# A nanobody against a Streptomyces MacB-like periplasmic domain

The target was a MacB-like periplasmic core domain-containing protein from Streptomyces, possibly a single domain of it. The site was a set of strands, mixing hydrophobic and small polar side chains, bordered by loops carrying several charges.

Target sequence: MLAMAFSSTLVFMHTSEDHAGDRRRRAGIVADQVISAPDGLPSGTAARAGSVRGVAASVGLLRTGVLVPVGSGDGRWLRTASTQGVSGSGRDLAAVQDLDVRKGRLDALGPGRVAVDELLAKAAHARVGRRLALHLPDGTRLSTTVVAIYGRGLGIAELTLPRAALAGRVTSSFDSDVLVRDAEGADRKAVAAALGRSVSRSPTGTAKRRPRTRTGS

Starting nanobody (VHH): DVQLVESGGGLVQPGGSLRLSCAASGDISRFDRVGWYRQAPGKQRELVATISSAGKALYADSVKGRFTISRDNAKNTVYLQMNSLRPEDTAVYYCNAQRFNAPKPMEDYWGQGTLVTVSS

Co-folded model of the target and the binder:
């Protein structure tokens, strides 16, 4: 469970109430299951996990870096911001990840829209309802509307975008994690086992590591 | 494990030109961005120009129209052509290459820098 979570073994696929609980609160994890692999997850993994009986929400996280203009006037410059591209709706995201939204609404996230960490928003002079220009890894300029400002960016990501906005714009389309909310009343162990079977049968050309459910956590 | 080595810096008069080169020890086509940053004394390091794996260039407003970034993937080299140089362009110029390869840590390589001085 500890610091070796990403070594040669799968990361986390457990609801453990261990000493990592405080770290989970800081990182905003409220998911019932976390699927990961050392080399990342194929882009279809979140959709496949979402089809498993007993899953209420499944969100894939594509992590990258995006250039954001910060500063004012002639002192304006471009800075790399840690970014997560999320699959699913803002409502699905809220079910698995608590960003600590301070202004606006996460469920407004969608095409052409972005949620921003409050420290980055201050540096970029970004406000809910205003435009924010982004430069994606492939050089594409994307003008977005800010729909939420959140407080837990350092533990998660400074920018949150729909994953679809990054499609074809990054050199690696692997997700770092898939976050899962179990359906109300579902048997957590049964769901974890079903998730393990579902995701382990996908194309495994690069990511040979099984989801954590394989270790019986 | 990629080394970046800059060259081409020096002293130049205002209005002059310089061409910086950044030779990489490995394949630069695999990076999401390669580019140039600069840092003048007492100031933060700032982006000058970057070029994506797709060949799209992005420039700081202060250098648009004067500087041109290009790359030669076959030679694993990135160039910065600097024309119409001004005293405010005086800085150490650093080559940078980035690849976002989550869940693995971001690859973020820097050269040692080359000094450009624009002075009469």

All structures and binding effects described here were computed, and none was measured. Numbering is sequential along each chain, not an antibody scheme. Each mutant was built on, and compared with, the best design so far, called the working design.

## CDR1 and CDR2 at the Pro137–Gly139 stretch of the target

Under D32G, predicted binding was far worse. Asp32 in CDR1 had rested against target Pro137 and Thr171, hydrogen-bonding to the threonine's side chain and backbone. Glycine offers no such polar group and loosens a loop, which may be why the mutant could not be placed reliably.

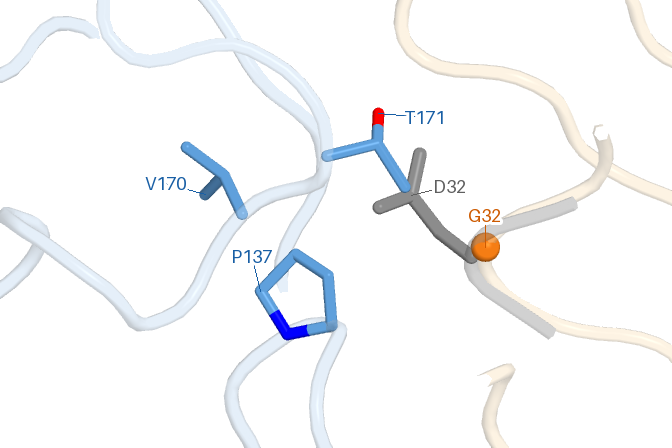
D32G beside target Pro137 and Thr171, with the old side chain gray, the new one orange and target residues blue. Dashes in these pictures mark polar contacts in a single prediction; some don't hold up in repeat predictions, and the text doesn't count them.

Mutant R33L/S52T was predicted to enhance affinity and became the working design. Leu33 kept the arginine's contact with target Leu67, a natural hydrophobic partner, but gave up its hydrogen bond to the target Gly65 backbone. Thr52, like serine, lay against target Asp138 and bonded to its backbone. Binder Lys56 gained a hydrogen bond to the target Gly139 backbone, binder Gln98 one to target Thr80, and framework Ala60 met target Trp77, while binder Asp32 loosened its hold on target Thr171. Neither substitution was tested alone.

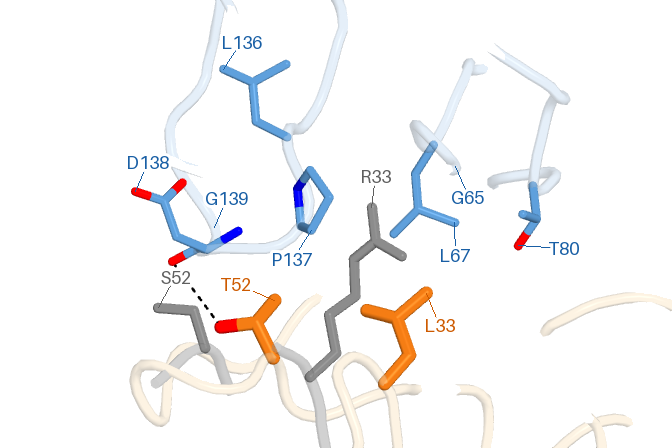
R33L/S52T among target Gly65, Leu67, Pro137 and Asp138.

R30T merited a look because it sharply impaired modelled binding. Neither side chain at this CDR1 position held a steady target contact. Binder Thr52 lost its hydrogen bond and Ala60 left target Trp77, but nothing local explained why.

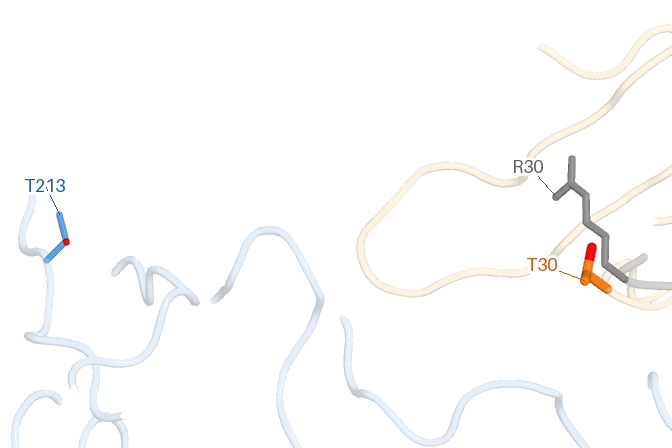
R30T with target Thr213.

With K56G, computed binding was much weaker. Lys56 in CDR2 had leaned on target Gly139 and bonded to its backbone, whereas glycine only grazed target Pro137. The pose shifted, losing the binder's Thr52 bond, its Ala60 contact and the salt bridge from framework Asp61 to target Arg76. The lysine probably helped to orient this whole flank.

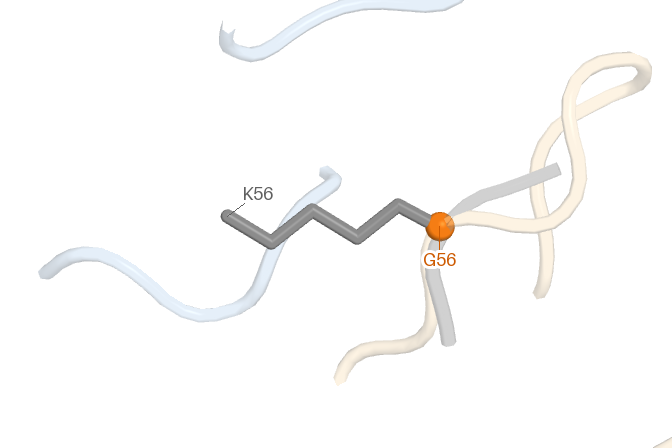
K56G, with the old binder laid onto the new pose.

## Across the three CDRs

Mutant L33Y/Y59F/A102L was predicted to lower affinity. Tyr33 exchanged target Leu67 for Gly65, Thr80 and Pro137, bonding to the glycine's backbone. Phe59 lost a faint contact with target Leu78, and Leu102 met target Ser176 instead of Arg63. The binder shifted and its Thr52 came off target Asp138, so the added bulk may have bought new contacts at CDR2's expense.

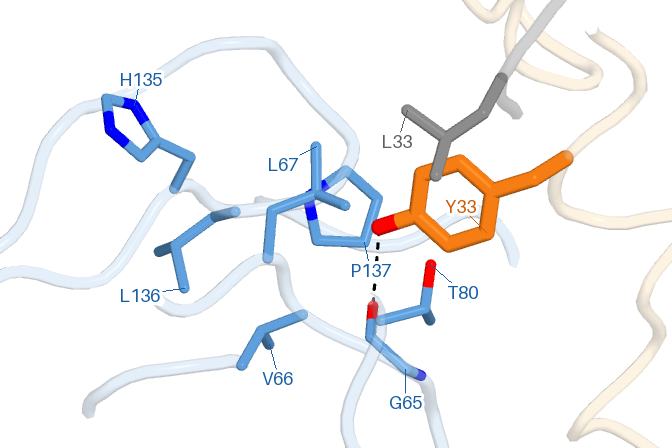
L33Y among target Gly65, Leu67, Thr80 and Pro137.

R30S/T52S/K104R was notable for a large loss of predicted binding. Position 30 still made no steady contact, Ser52 bonded to the backbone of target Pro137 instead of Asp138, and Arg104 lost the lysine's light touch on target Pro38 and Asp39. In the shifted pose, the binder also lost its Lys56 hydrogen bond, Ala60 contact and Asp61 salt bridge.

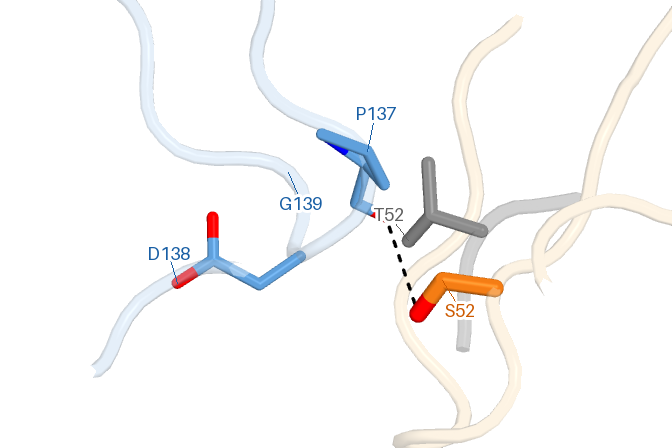
T52S beside target Pro137, Asp138 and Gly139.

Under T52S/K56I/R99P, modelled binding was far worse. No trustworthy pose emerged. The substitutions altered the CDR2 residues holding target Asp138 and Gly139 and put a restrictive proline into CDR3, and any of these could have contributed.

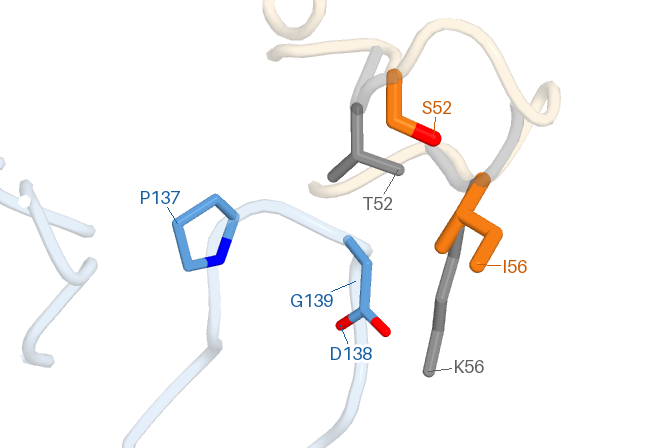
T52S/K56I laid onto the earlier pose, beside target Pro137, Asp138 and Gly139.

Mutant S29G/T50D/K104R came out as strongly affinity-lowering in the prediction. It too lacked a dependable pose. Binder Ser29 had made no steady contact, Lys104 only faint ones, and Thr50 had brushed target Leu67. A carboxylate beside that leucine would plausibly be costly, though it was not tested separately.

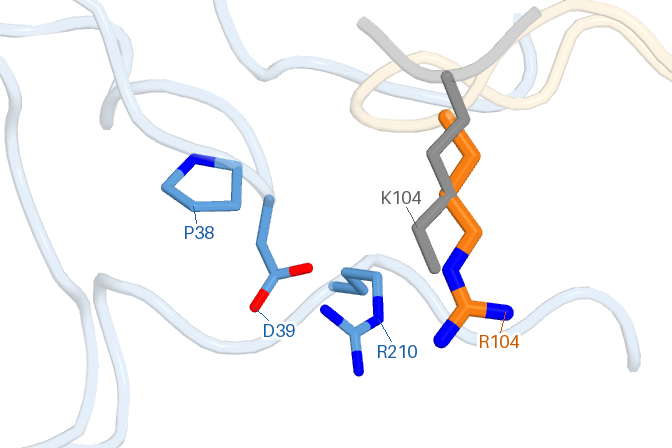
K104R laid onto the earlier pose, near target Pro38, Asp39 and Arg210.

T50I deserved attention because it greatly weakened computed binding. Isoleucine, like threonine, only skimmed target Leu67, while the binder's Thr52 bond, Ala60 contact and Asp61 salt bridge disappeared. The larger side chain apparently disturbed its surroundings without improving the packing.

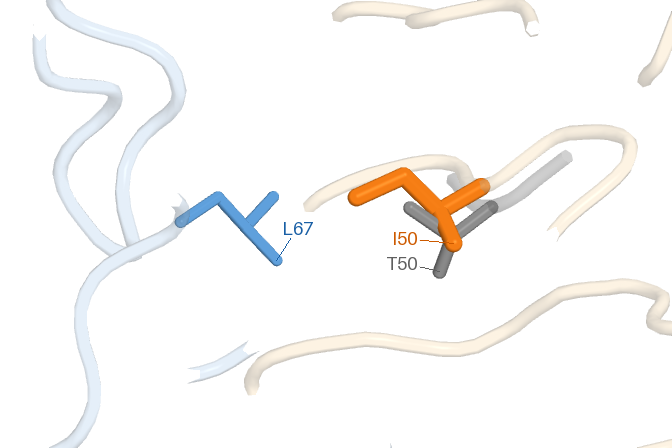
T50I beside target Leu67.

## CDR3 over the strands and the target's Asp39 loop

Under R99L/P103V, expected binding was much poorer. Neither residue at position 99 engaged the target steadily. Pro103 had sat against target Asp39, Gly40 and Ser176, whereas Val103 lay against target Pro38 and Asp39. Farther away, binder Leu58 left target His135, and the Thr52 bond and Ala60 contact went too.

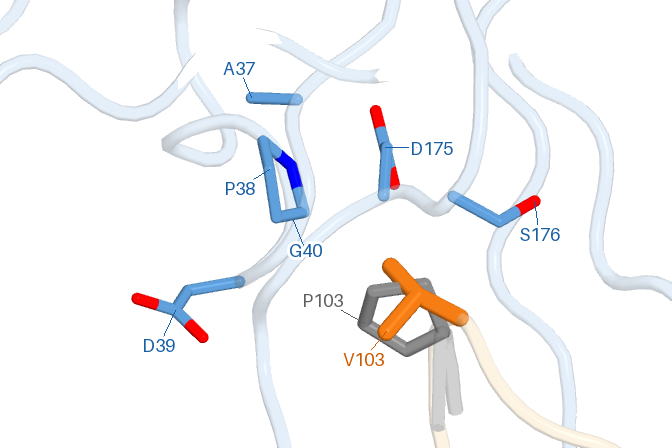
P103V among target Pro38, Asp39, Gly40 and Ser176.

Mutant R99M was predicted to lower affinity steeply. Neither side chain held the target, so direct contacts did not explain it. The binder's Thr52 and Lys56 hydrogen bonds and Ala60 contact were lost, suggesting an indirect role for Arg99, perhaps in shaping CDR3.

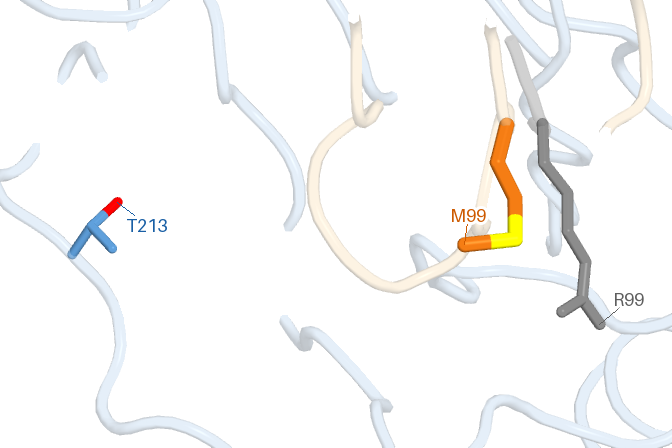
R99M with target Thr213.

F100Y was instructive because it severely impaired modelled binding. Phe100 had nestled among target Thr64, Gly65, Thr80 and Pro137, and the tyrosine mutant could not be placed with confidence. That hollow probably had neither room nor a polar partner for the extra hydroxyl.

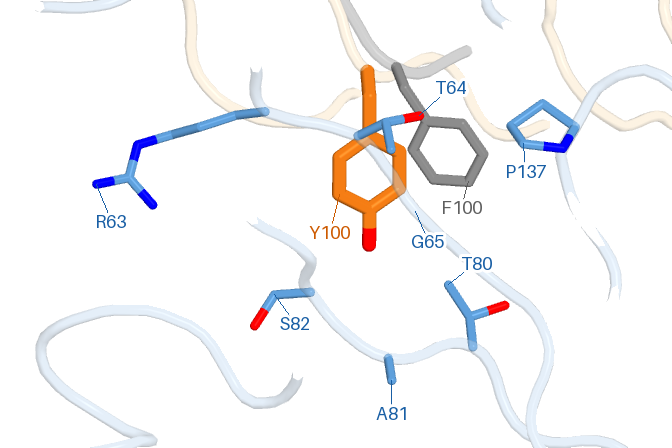
F100Y among target Thr64, Gly65, Thr80 and Pro137.

## The flank facing target Leu67, Leu78 and Asp138

With Y59P, predicted binding was far worse. Tyr59 had only brushed target Leu78, and proline made no steady contact. The binder also lost its Thr52 bond, its Asp61 salt bridge and the contact of Phe100 with target Pro137. Proline lacks a backbone NH and may have distorted the strand leaving CDR2.

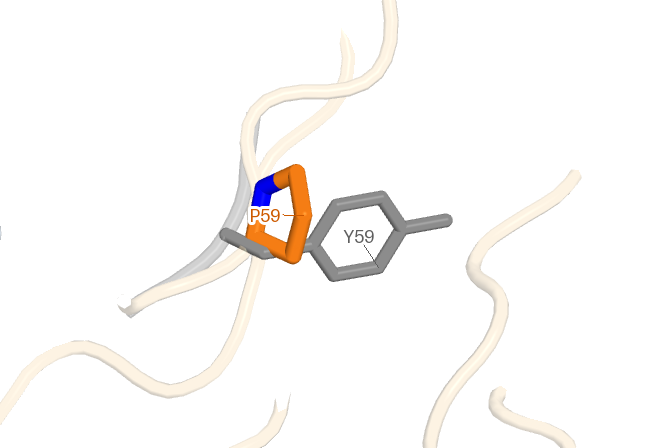
The Y59P substitution in the binder.

Mutant T52S/A54S/K104R was computed to have much lower affinity. Ser52 stayed against target Asp138 without the hydrogen bond, Ser54 lost alanine's slight contact with that aspartate, and Arg104 grazed target Pro38 and Asp39 as lysine had. The binder's Lys56 bond, Ala60 contact and Asp61 salt bridge also went, consistent with a loosened flank.

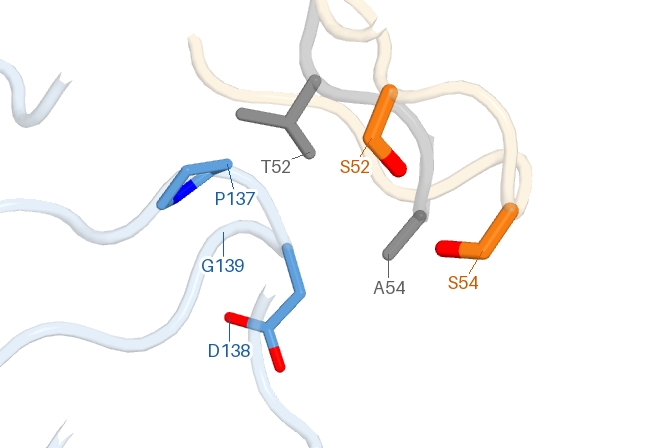
T52S/A54S beside target Pro137, Asp138 and Gly139.

L33M was worth examining because it greatly reduced predicted binding. Methionine kept target Leu67 and also reached Pro137, but the binder's Thr52 and Lys56 bonds and Ala60 contact vanished. As with tyrosine here, reaching that proline coincided with a weaker CDR2 grip, perhaps through crowding.

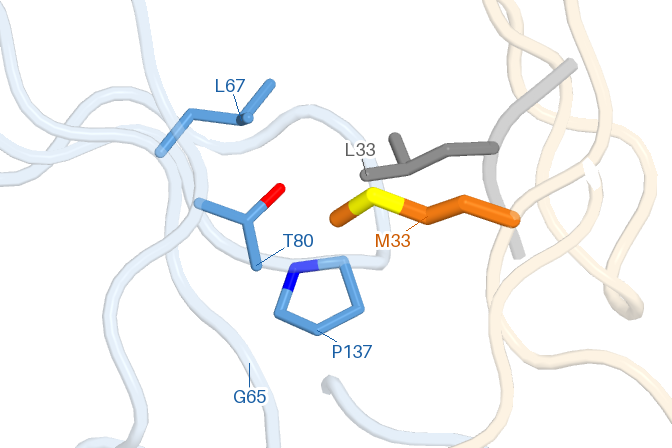
L33M among target Gly65, Leu67, Thr80 and Pro137.

## CDR3 around target Arg63 and Thr80, and the CDR2 edge

Under A102S, modelled binding was better, and this became the working design. Ser102 retained alanine's contact with target Arg63, bonded through its backbone to target Ser172, and through its hydroxyl to the backbone of target Phe174. Binder Gln98 also settled against target Thr80. A small polar residue seemed to satisfy this loop's exposed polar groups without displacing the binder.

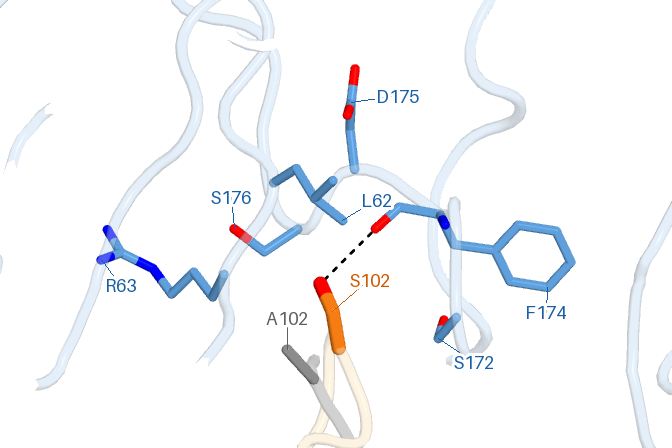
A102S among target Arg63, Ser172 and Phe174.

Mutant K56I/Q98E was predicted to be strongly affinity-lowering. Ile56 still touched target Gly139, and Glu98 still hydrogen-bonded to target Thr80 but no longer packed against it. Binder Thr52 lost its hydrogen bond. Both substitutions made the binder more negative, which may have suited a site containing several aspartates poorly.

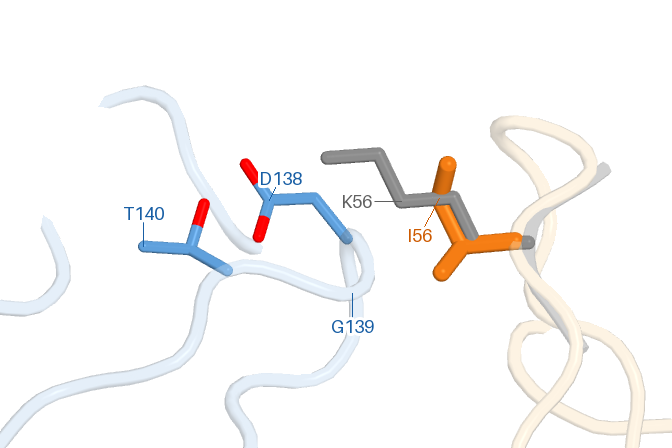
K56I beside target Asp138, Gly139 and Thr140.

P103V/P105G/M106I merited a look because it improved predicted binding, and it was carried forward. Val103 kept target Gly40 and Ser176 but not Asp39. Positions 105 and 106 had made no steady contact; now Gly105 grazed target Arg63 and Ile106 lay against target Gly65 and Ser82. Binder Ser102 rearranged, pairing backbone to backbone with target Arg63 and using its side chain to bond to target Ser172, while binder Asp32 lost its bond to target Thr171. Removing both prolines may have let CDR3 settle onto the strands. P103V had fared badly alongside R99L, and no single substitution could take the credit.

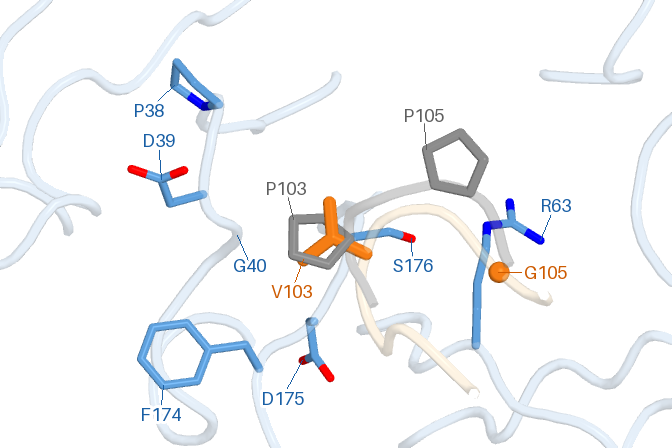
P103V/P105G among target Asp39, Gly40, Arg63 and Ser176.

## The whole interface

The best design carried R33L/S52T/A102S/P103V/P105G/M106I. Its interface was modelled with confidence, and its predicted binding was far better than the starting nanobody's.

Final sequence: DVQLVESGGGLVQPGGSLRLSCAASGDISRFDLVGWYRQAPGKQRELVATITSAGKALYADSVKGRFTISRDNAKNTVYLQMNSLRPEDTAVYYCNAQRFNSVKGIEDYWGQGTLVTVSS

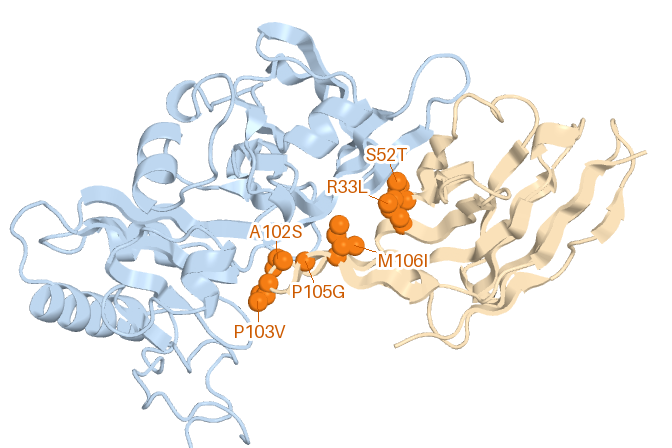
The final complex, with the target pale blue, the binder pale orange and side chains that differ from the start as orange spheres.

The predictions favored a CDR3 fitted closely to the target's strands and adjoining loops: phenylalanine at 100, neutral Gln98 on target Thr80, a small hydrogen-bonding residue at 102, and branched hydrophobics at 103 and 106 together with Gly105. On the other flank they favored leucine at 33 against target Leu67, threonine at 52 against target Asp138 and lysine at 56 against target Gly139. Binder Glu46, Leu47, Leu58, Ala60 and Asp61 completed the interface over target Arg76, Trp77, Leu78 and His135.

They disfavored tyrosine at binder position 100, methionine at 33, isoleucine at 50, proline at 59, glycine at 32 or 56, and combinations that introduced acidic residues. They also favored keeping the binder's Arg30 and Arg99, although neither held the target steadily. Above all, they favored adding CDR3 contacts while leaving CDR2 and the neighboring framework seated.